Biochemist: The site I'm curious about has a methionine on one of its helices, flanked by hydrophobic and charged side chains. It belongs to the DNA repair protein RadC, from Bacillaceae.

The target sequence is: MSVIEKAREAVTEYDSIGEHGLISTYDMLSVVLGPFAKRETVEKLSVYSLRSLAEMTVKELEAEGLTRNQAVTLHASMLLGKRSMQSKKERRTVIRSPEDVADYLNCDMGQLNQEHFVTLLLNTKNEIMHKITLFIGSLNASIVHPRELYREAVKYSAASVIVAHNHPSGSPKPSQEDVHITRRLAESGKMIGIELLDHVVIGDGRYVSMKEKGYL

The starting design, a 68-residue minibinder, is: MSSRRRFFARLVLRLGRAFYRLYKRAEQSDSGDAEVAEEEFDILLDILMIMIDIASDDSDDDDDSHSH

Co-folded model of the target and the binder:
């Protein structure tokens, strides 16, 4: 069995049992660089930290003994890994202010023809776990009931919630019905320990936070 | 998962405390707060029923042959 075949088997075997930390750097480099990479060069590169390998240019990798194609292949593999980690970080939105809520929702809600009432379910770090549309259409206190909001919050084990809705008119000014709904939802959350942090009304390029206005 | 069990345990405790506080307020109140207490009781009951409904769905709808 060739060295590359053994390296491929090691990667496959440890992946199937979820023990990725047991795959050696040598085996991973052997698979990435392919069957024509010199063993002594793979051994030499496997001594570098992964950070050092990721920072090496194509020319630096060639100087270690790789062909141009092997160096480009390794370099591209490291770039894919770096971009994958950056993409993962970009998926986590932390809410620190009402502006963050408006920024998160602006593209989805600023131009809608009907009122949409949505909730953001947050974890203990104030990261958005879920965005859920609860109602579409004319909003009032009998339709926007604490039961519907807190069903989703309990279902997903939310630490806290934020709600938002849009005004198709473009004005973010809250109605008296909006204020009444906000207070009812906040009282319910307070009783069960799943806090309503804010209610944000989204208009055309603008927003109003119920918390900033003192209605919470 | 232990995170979900911990969440439900806290929810049960919060509901229990909330119901007890409402009972004590009703016991101490004459007639003036009866309508407010009734609305709060209805909301707490709704949330309790949601918790029970979700716990039943987790057990039944997962089609878990190990769960009994």
């Amino acid at each position: 069995m060739s060295v590359i075949e053994k390296a491929r088997e090691a990667v496959t075997e440890y992946d199937s049992i979820g023990e990725h930390g047991l795959i050696s750097t040598y085996d991973m480099l052997s698979v990435v660089l392919g069957p024509f990479a010199k063993r002594e060069t793979v051994e030499k590169l496997s001594v570098y930290s992964l950070r050092s390998l990721a920072e090496m240019t194509v020319k630096e990798l060639e100087a270690e003994g790789l062909t141009r194609n092997q160096a480009v292949t390794l370099h591209a593999s490291m770039l894919l890994g770096k971009r994958s980690m950056q993409s993962k970080k970009e998926r986590r939105t932390v809410i620190r202010s009402p502006e963050d809520v408006a920024d998160y929702l602006n593209c989805d809600m600023g131009q809608l023809n009907q009122e949409h009432f949505v909730t953001l379910l947050l974890n203990t770090k104030n990261e958005i776990m879920h965005k859920i549309t609860l109602f579409i259409g004319s909003l009032n206190a009998s339709i926007v009931h604490p039961r519907e909001l807190y069903r989703e919050a309990v279902k997903y084990s939310a630490a806290s919630v934020i709600v938002a809705h849009n005004h198709p008119s473009g004005s973010p000014k809250p109605s008296q019905e909006d204020v009444h709904i906000t207070r009812r939802l906040a009282e319910s959350g307070k009783m069960i320990g799943i806090e309503l942090l804010d209610h944000v009304v989204i208009g055309d390029g603008r927003y109003v936070s119920m918390k900033e206005k003192g209605y919470l | 998962m232990s995170s979900r069990r911990r969440f439900f345990a806290r929810l049960v405790l919060r509901l229990g405390r909330a119901f007890y506080r409402l009972y004590k307020r009703a016991e101490q109140s004459d007639s003036g707060d009866a309508e407010v207490a009734e609305e709060e009781f209805d909301i707490l009951l709704d949330i309790l029923m949601i918790m029970i409904d979700i716990a039943s769905d987790d057990s039944d709808d997962d089609d878990d042959s190990h769960s009994h």

Structural biologist: That is the target's Met191. Every structure and every verdict on binding here is computed, and none is measured. The binder's first helix lays Phe7, Phe8 and Leu11 against target Val154. Its second brings Glu40, Ile43 and Leu44 to Met191, while Glu39, Asp46 and Asp53 form salt bridges with target Arg184, Arg147 and Arg151. This design is the baseline until a mutant beats it.

Biochemist: Is the mutant with L15K, I47V and I50L worth pursuing for binding?

Structural biologist: No, it is predicted to bind far worse, with no reliable placement on the target. In the baseline, Leu15 grazes target Ile192, Ile47 rests against it, and Ile50 lies along Arg147 and Arg151. A new charge and reshaped hydrophobic side chains could each disturb that fit.

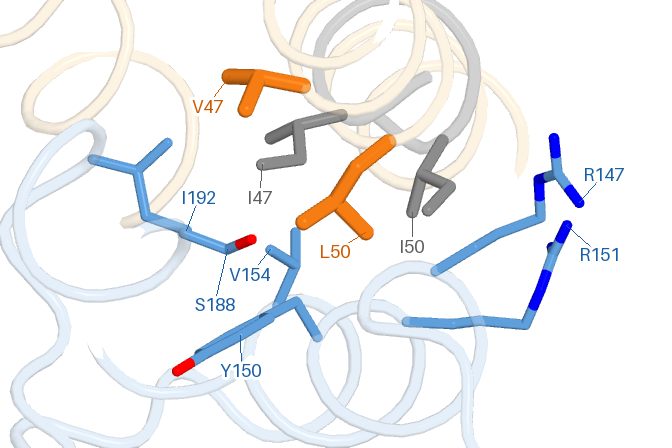
I50L and I47V overlaid on the baseline pose near target Arg147, Arg151 and Ile192, with old side chains gray, new ones orange and target residues blue. Dashes in these pictures mark polar contacts in a single prediction; some don't hold up in repeat predictions, and the text doesn't count them.

Biochemist: Does L44N with M51V reduce affinity?

Structural biologist: Yes, sharply, in the prediction, and no convincing complex forms. Binder Leu44 normally sits against target Met191, while Met51 has no lasting target contact. That makes the polar asparagine the likelier cause, though this pair cannot establish it.

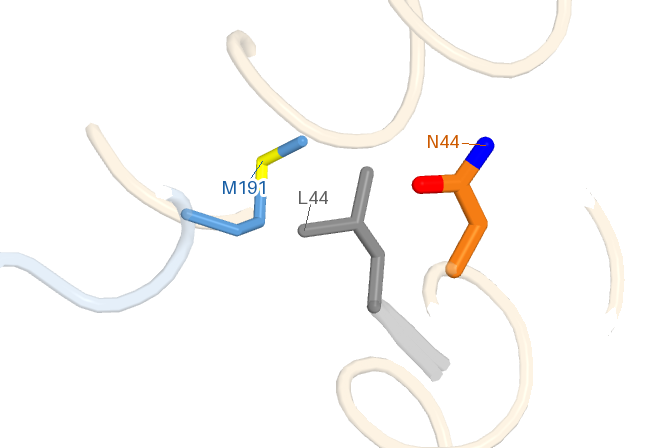
L44N beside target Met191.

Biochemist: If the binder carried E40K and L44F, would binding get stronger?

Structural biologist: No, it is expected to weaken greatly, leaving the pose uncertain. Both original residues touch target Met191. Lysine reverses a charge and phenylalanine adds a rigid ring, so either might spoil the packing there.

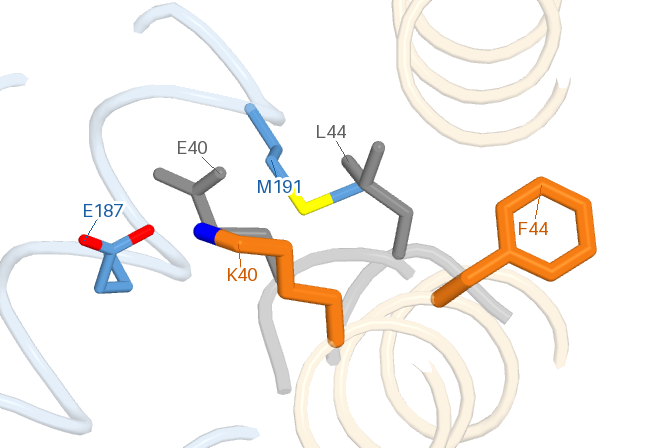
E40K and L44F near target Glu187 and Met191.

Biochemist: How would you classify L44N alone?

Structural biologist: Strongly affinity-reducing, by prediction. This mutation is enough to lose a dependable pose without M51V. Leucine gives target Met191 a nonpolar partner, and I infer that a shorter amide, which prefers water or hydrogen bonds, cannot replace it.

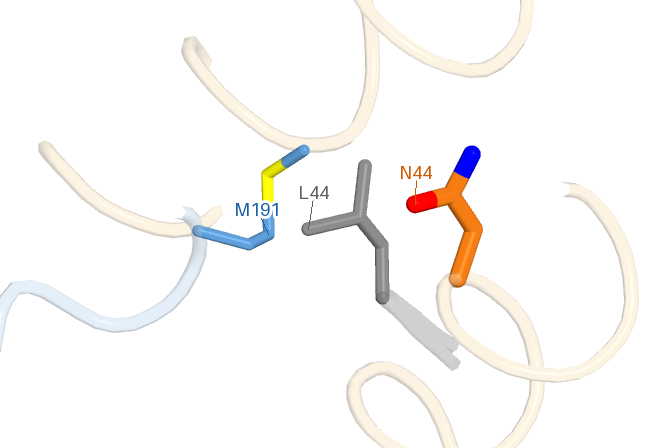
The single mutation L44N next to target Met191.

Biochemist: Is F7L with I43K worth pursuing?

Structural biologist: No, modelled binding is far worse and the binder has no settled position. Its Phe7 spans target Val154, Ser157 and Ile194, and Ile43 meets Ser188 and Met191. Leucine offers less surface than the ring, and lysine brings charge into a packed spot, but their effects can't be separated.

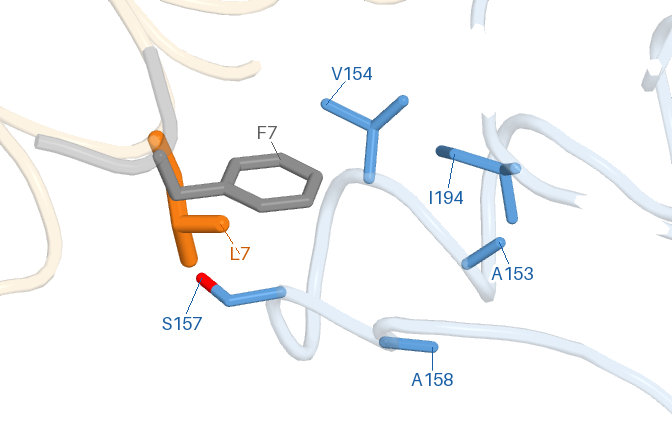
F7L overlaid on the baseline pose near target Val154, Ser157 and Ile194.

Biochemist: Does combining R4Q, E40Q and I50T lower affinity?

Structural biologist: Yes, predicted affinity falls, though the complex still forms. Arg4 hydrogen-bonds to target Ser157 and the Lys155 backbone, whereas Gln4 only brushes them. Thr50 keeps Arg151 but loses Arg147. Gln40 keeps Met191 and adds a hydrogen bond to Glu187, and binder Ile43 and Ile47 switch partners. The losses apparently outweigh the gains.

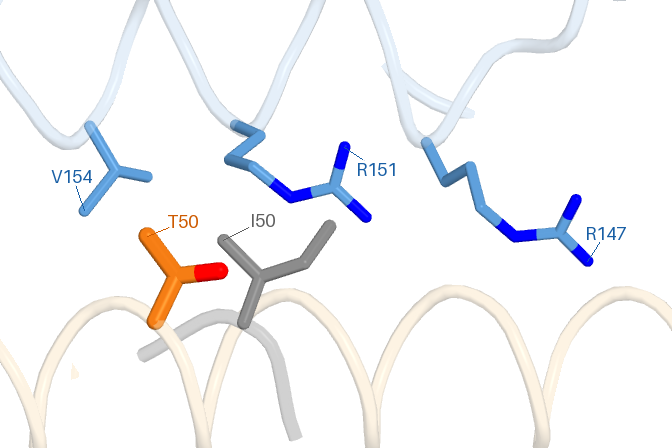
I50T with target Arg147, Arg151 and Val154.

Biochemist: Would L15A plus E40R strengthen binding?

Structural biologist: No, it should weaken severely, as the prediction finds no trustworthy arrangement. Alanine trims a side chain that lightly touches target Ile192, and arginine replaces a Met191 contact. A positive charge might seem suited to nearby Glu187, yet both mutants with one at position 40 fare badly, each alongside another mutation.

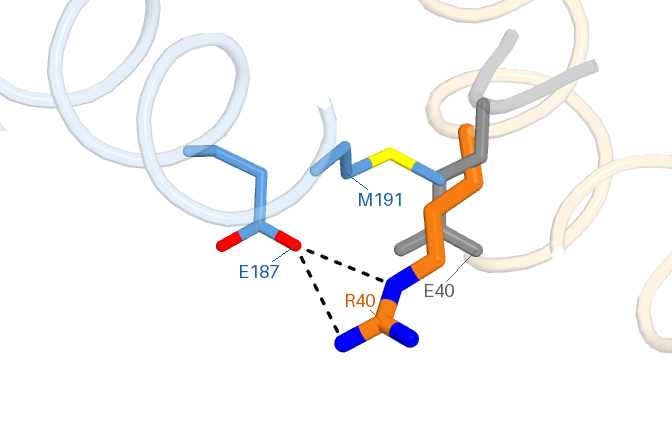
E40R near target Glu187 and Met191.

Biochemist: Where do you place L15N, D46M and I50V together?

Structural biologist: Among the heavily affinity-reducing predictions, with no clear docking. Methionine cannot make Asp46's salt bridge to target Arg147, valine shortens Ile50 beside that same arginine, and asparagine puts a polar group near Ile192. Any of these could contribute.

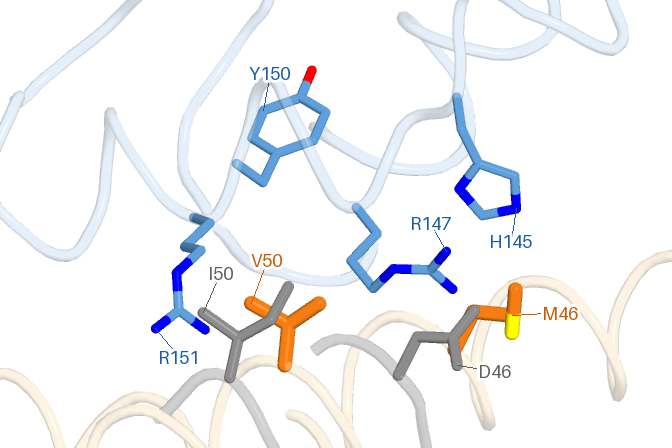
D46M and I50V near target His145, Arg147, Tyr150 and Arg151.

Biochemist: Is a mutant with E39S, E40L and I50V worth following up?

Structural biologist: No, computed binding is much poorer, and the pose is unresolved. Serine gives up the charge that pairs Glu39 with target Arg184, and valine again shortens Ile50. Leucine looks chemically reasonable beside Met191, but can't be judged in this company.

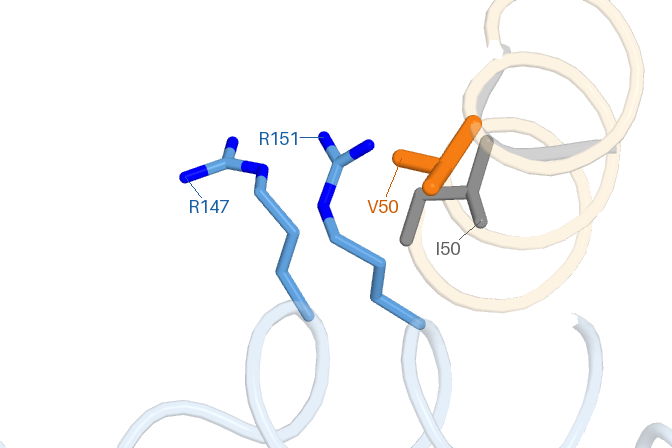
I50V overlaid on the baseline pose beside target Arg147 and Arg151.

Biochemist: Does S65A cost any affinity?

Structural biologist: No, predicted affinity stays about the same. Position 65 lies in the binder's tail, where neither serine nor alanine holds on to the target.

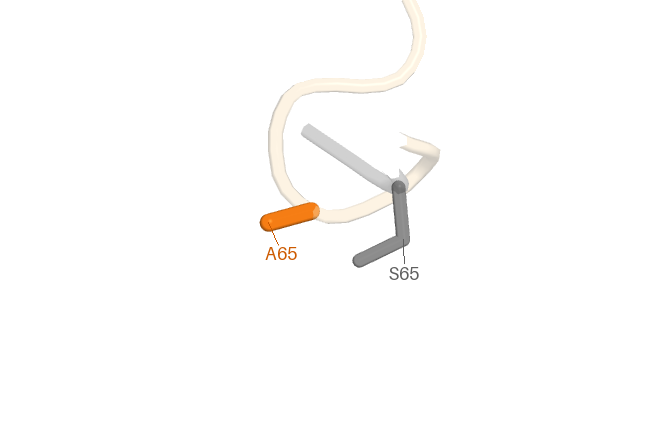
S65A, with no target residue close enough to be drawn.

Biochemist: If the binder carried I54A, would it bind more tightly?

Structural biologist: No, modelled binding would hardly change. Ile54 leans on target Val154 and Lys155, while alanine just reaches Val154. Binder Phe8 loses Val154 and Ile43 loses Met191, but Arg4 gains a hydrogen bond to the Val154 backbone. Bulk at 54 seems dispensable, so the starting design remains the baseline.

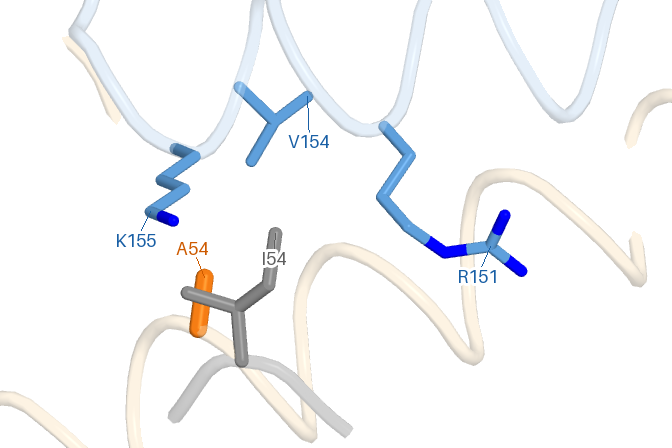
I54A near target Arg151, Val154 and Lys155.

Biochemist: How do you classify F8M with I54T?

Structural biologist: Affinity-enhancing in the prediction, so it becomes the baseline. Met8 gives up Phe8's contact with target Val154, Thr54 keeps only Lys155, and Arg4 again bonds to the Val154 backbone. Less crowding may help, but I54A gains that bond without improving, so the contacts don't fully explain this.

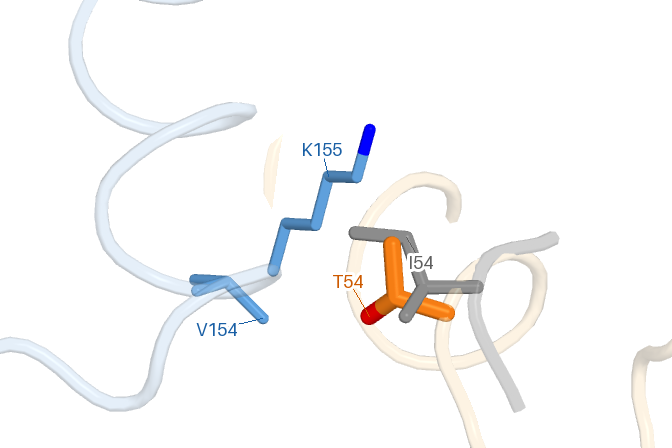
I54T near target Val154 and Lys155, with the old binder overlaid on the new pose.

Biochemist: Are R5F and S56V worth adding?

Structural biologist: Not for binding, which is predicted to be essentially unchanged. Neither position engages the target steadily before or after, so the added hydrophobic surface has no partner. They aren't kept.

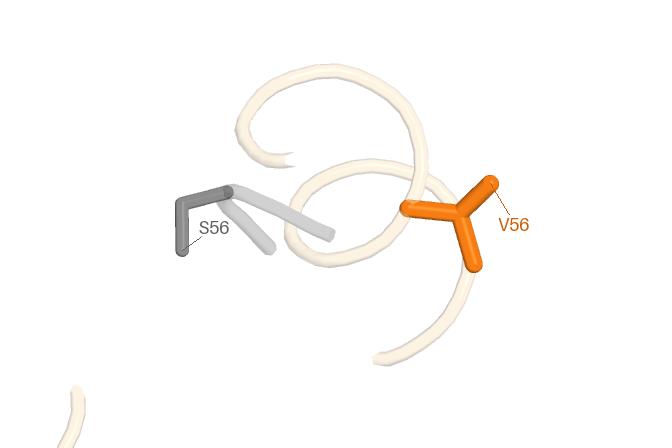
S56V, with the old binder overlaid on the new pose and no target residue near enough to draw.

Biochemist: Does R14N reduce affinity?

Structural biologist: No, it raises the predicted affinity and joins the baseline. In the previous baseline, Arg14 simply lies against target Ile192. Asparagine keeps that contact and adds a hydrogen bond to the Ile192 backbone. Its short amide probably reaches that backbone more neatly than a long, flexible arginine.

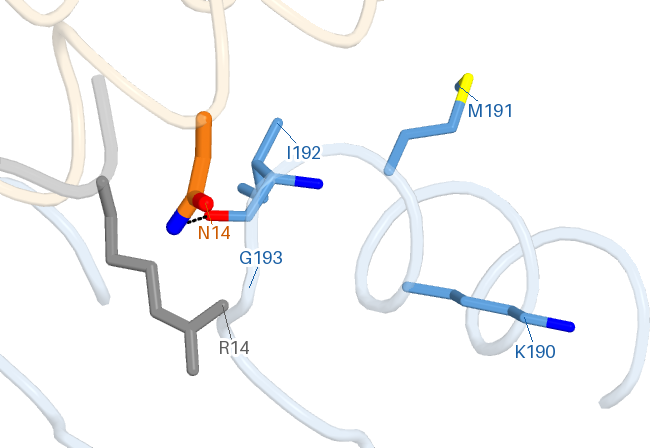
R14N beside target Lys190, Met191, Ile192 and Gly193.

Biochemist: Would I43M and L44I make binding stronger?

Structural biologist: No, it is expected to weaken instead. Ile43 now rests on target Pro146, and methionine extends that to Ser188 and Met191. Ile44 still meets Met191, but binder Ile50 loses Arg147. Perhaps the new shapes nudge the helix out of place. Touching more residues doesn't guarantee a better fit.

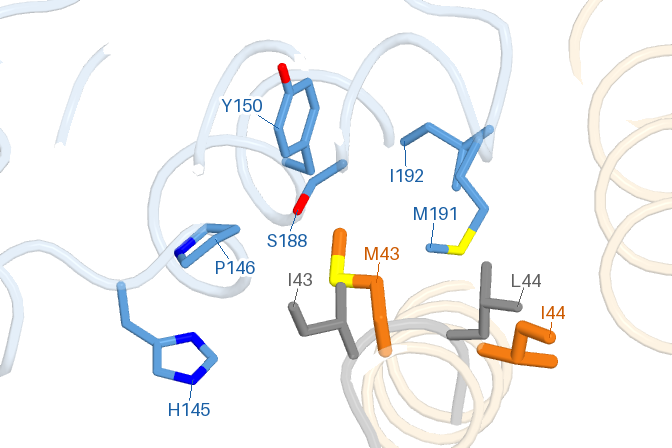
I43M and L44I near target Pro146, Ser188 and Met191.

Biochemist: Classify the mutant with V36H, E40M and T54A.

Structural biologist: Affinity-enhancing, as modelled, and all three enter the baseline. Val36 has no steady partner, whereas histidine hydrogen-bonds to target Glu187. Glu40 sits uncomfortably near that same negative charge, and methionine removes the repulsion while lying against Glu187 and Met191. Ala54 trades threonine's Lys155 contact for a light touch on Val154. I suspect the gain arises around Glu187, but no mutation is isolated.

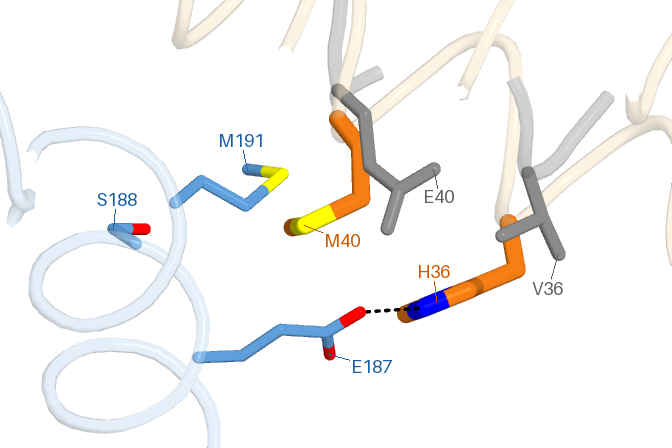
E40M and V36H near target Glu187, Ser188 and Met191.

Biochemist: Is I43D worth pursuing?

Structural biologist: No, it is predicted to bind far worse, with no credible pose. Ile43 covers target Pro146, and aspartate would put a water-loving charge against that nonpolar ring. The poor result for the mutant containing I43K is consistent with this position disliking either charge.

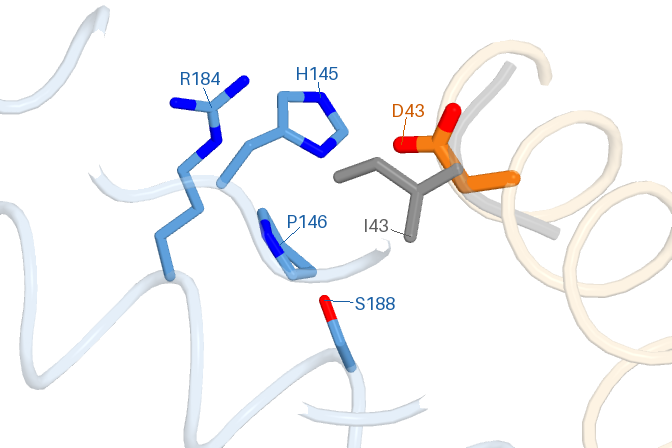
I43D overlaid on the baseline pose near target His145, Pro146, Arg184 and Ser188.

Biochemist: Which design comes out best overall?

Structural biologist: The one carrying F8M, R14N, V36H, E40M and I54A, reached by way of Thr54. Its interface is confidently modelled and its predicted binding is far better than the start's.

Its sequence is: MSSRRRFMARLVLNLGRAFYRLYKRAEQSDSGDAEHAEEMFDILLDILMIMIDAASDDSDDDDDSHSH

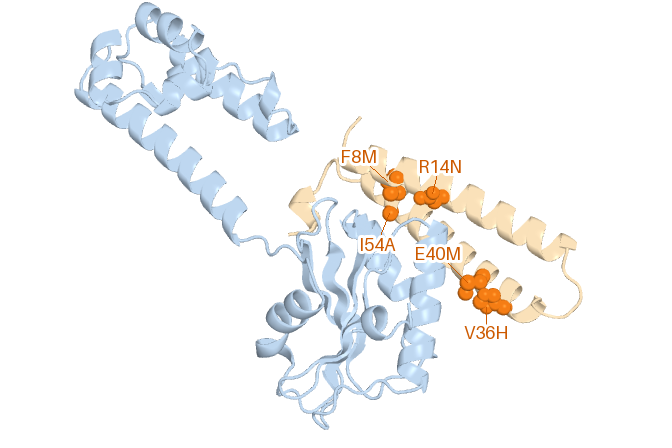
The whole final complex, with the target pale blue, the binder pale orange and side chains that differ from the start as orange spheres.

Biochemist: So what does this target want from a binder?

Structural biologist: The predictions favor a nonpolar center with well-matched polar edges. The clearest cases are Leu44 against target Met191 and Ile43 against Pro146. Around them, binder Ala18 and Met40 also meet Met191, Ile47 covers Tyr150 and Ile192, and Phe7, Leu11 and Ile50 gather around Val154.

At the edges, they favor a short amide at binder position 14 for the Ile192 backbone and, less certainly, a hydrogen-bonding histidine at 36 with an uncharged methionine at 40 for Glu187. The best design also keeps Glu39 and Asp46 paired with target Arg184 and Arg147, and Arg4 bonded to Ser157 and the Val154 backbone, though none of these is tested alone.

Avoid a small polar residue at 44 or a charge at 43. Be wary of positive charge at 40 and of changing Leu15 or Ile50, although that evidence comes only from combined mutations. Position 54 can be small, and the mutations at 5, 56 and 65 offer no predicted gain.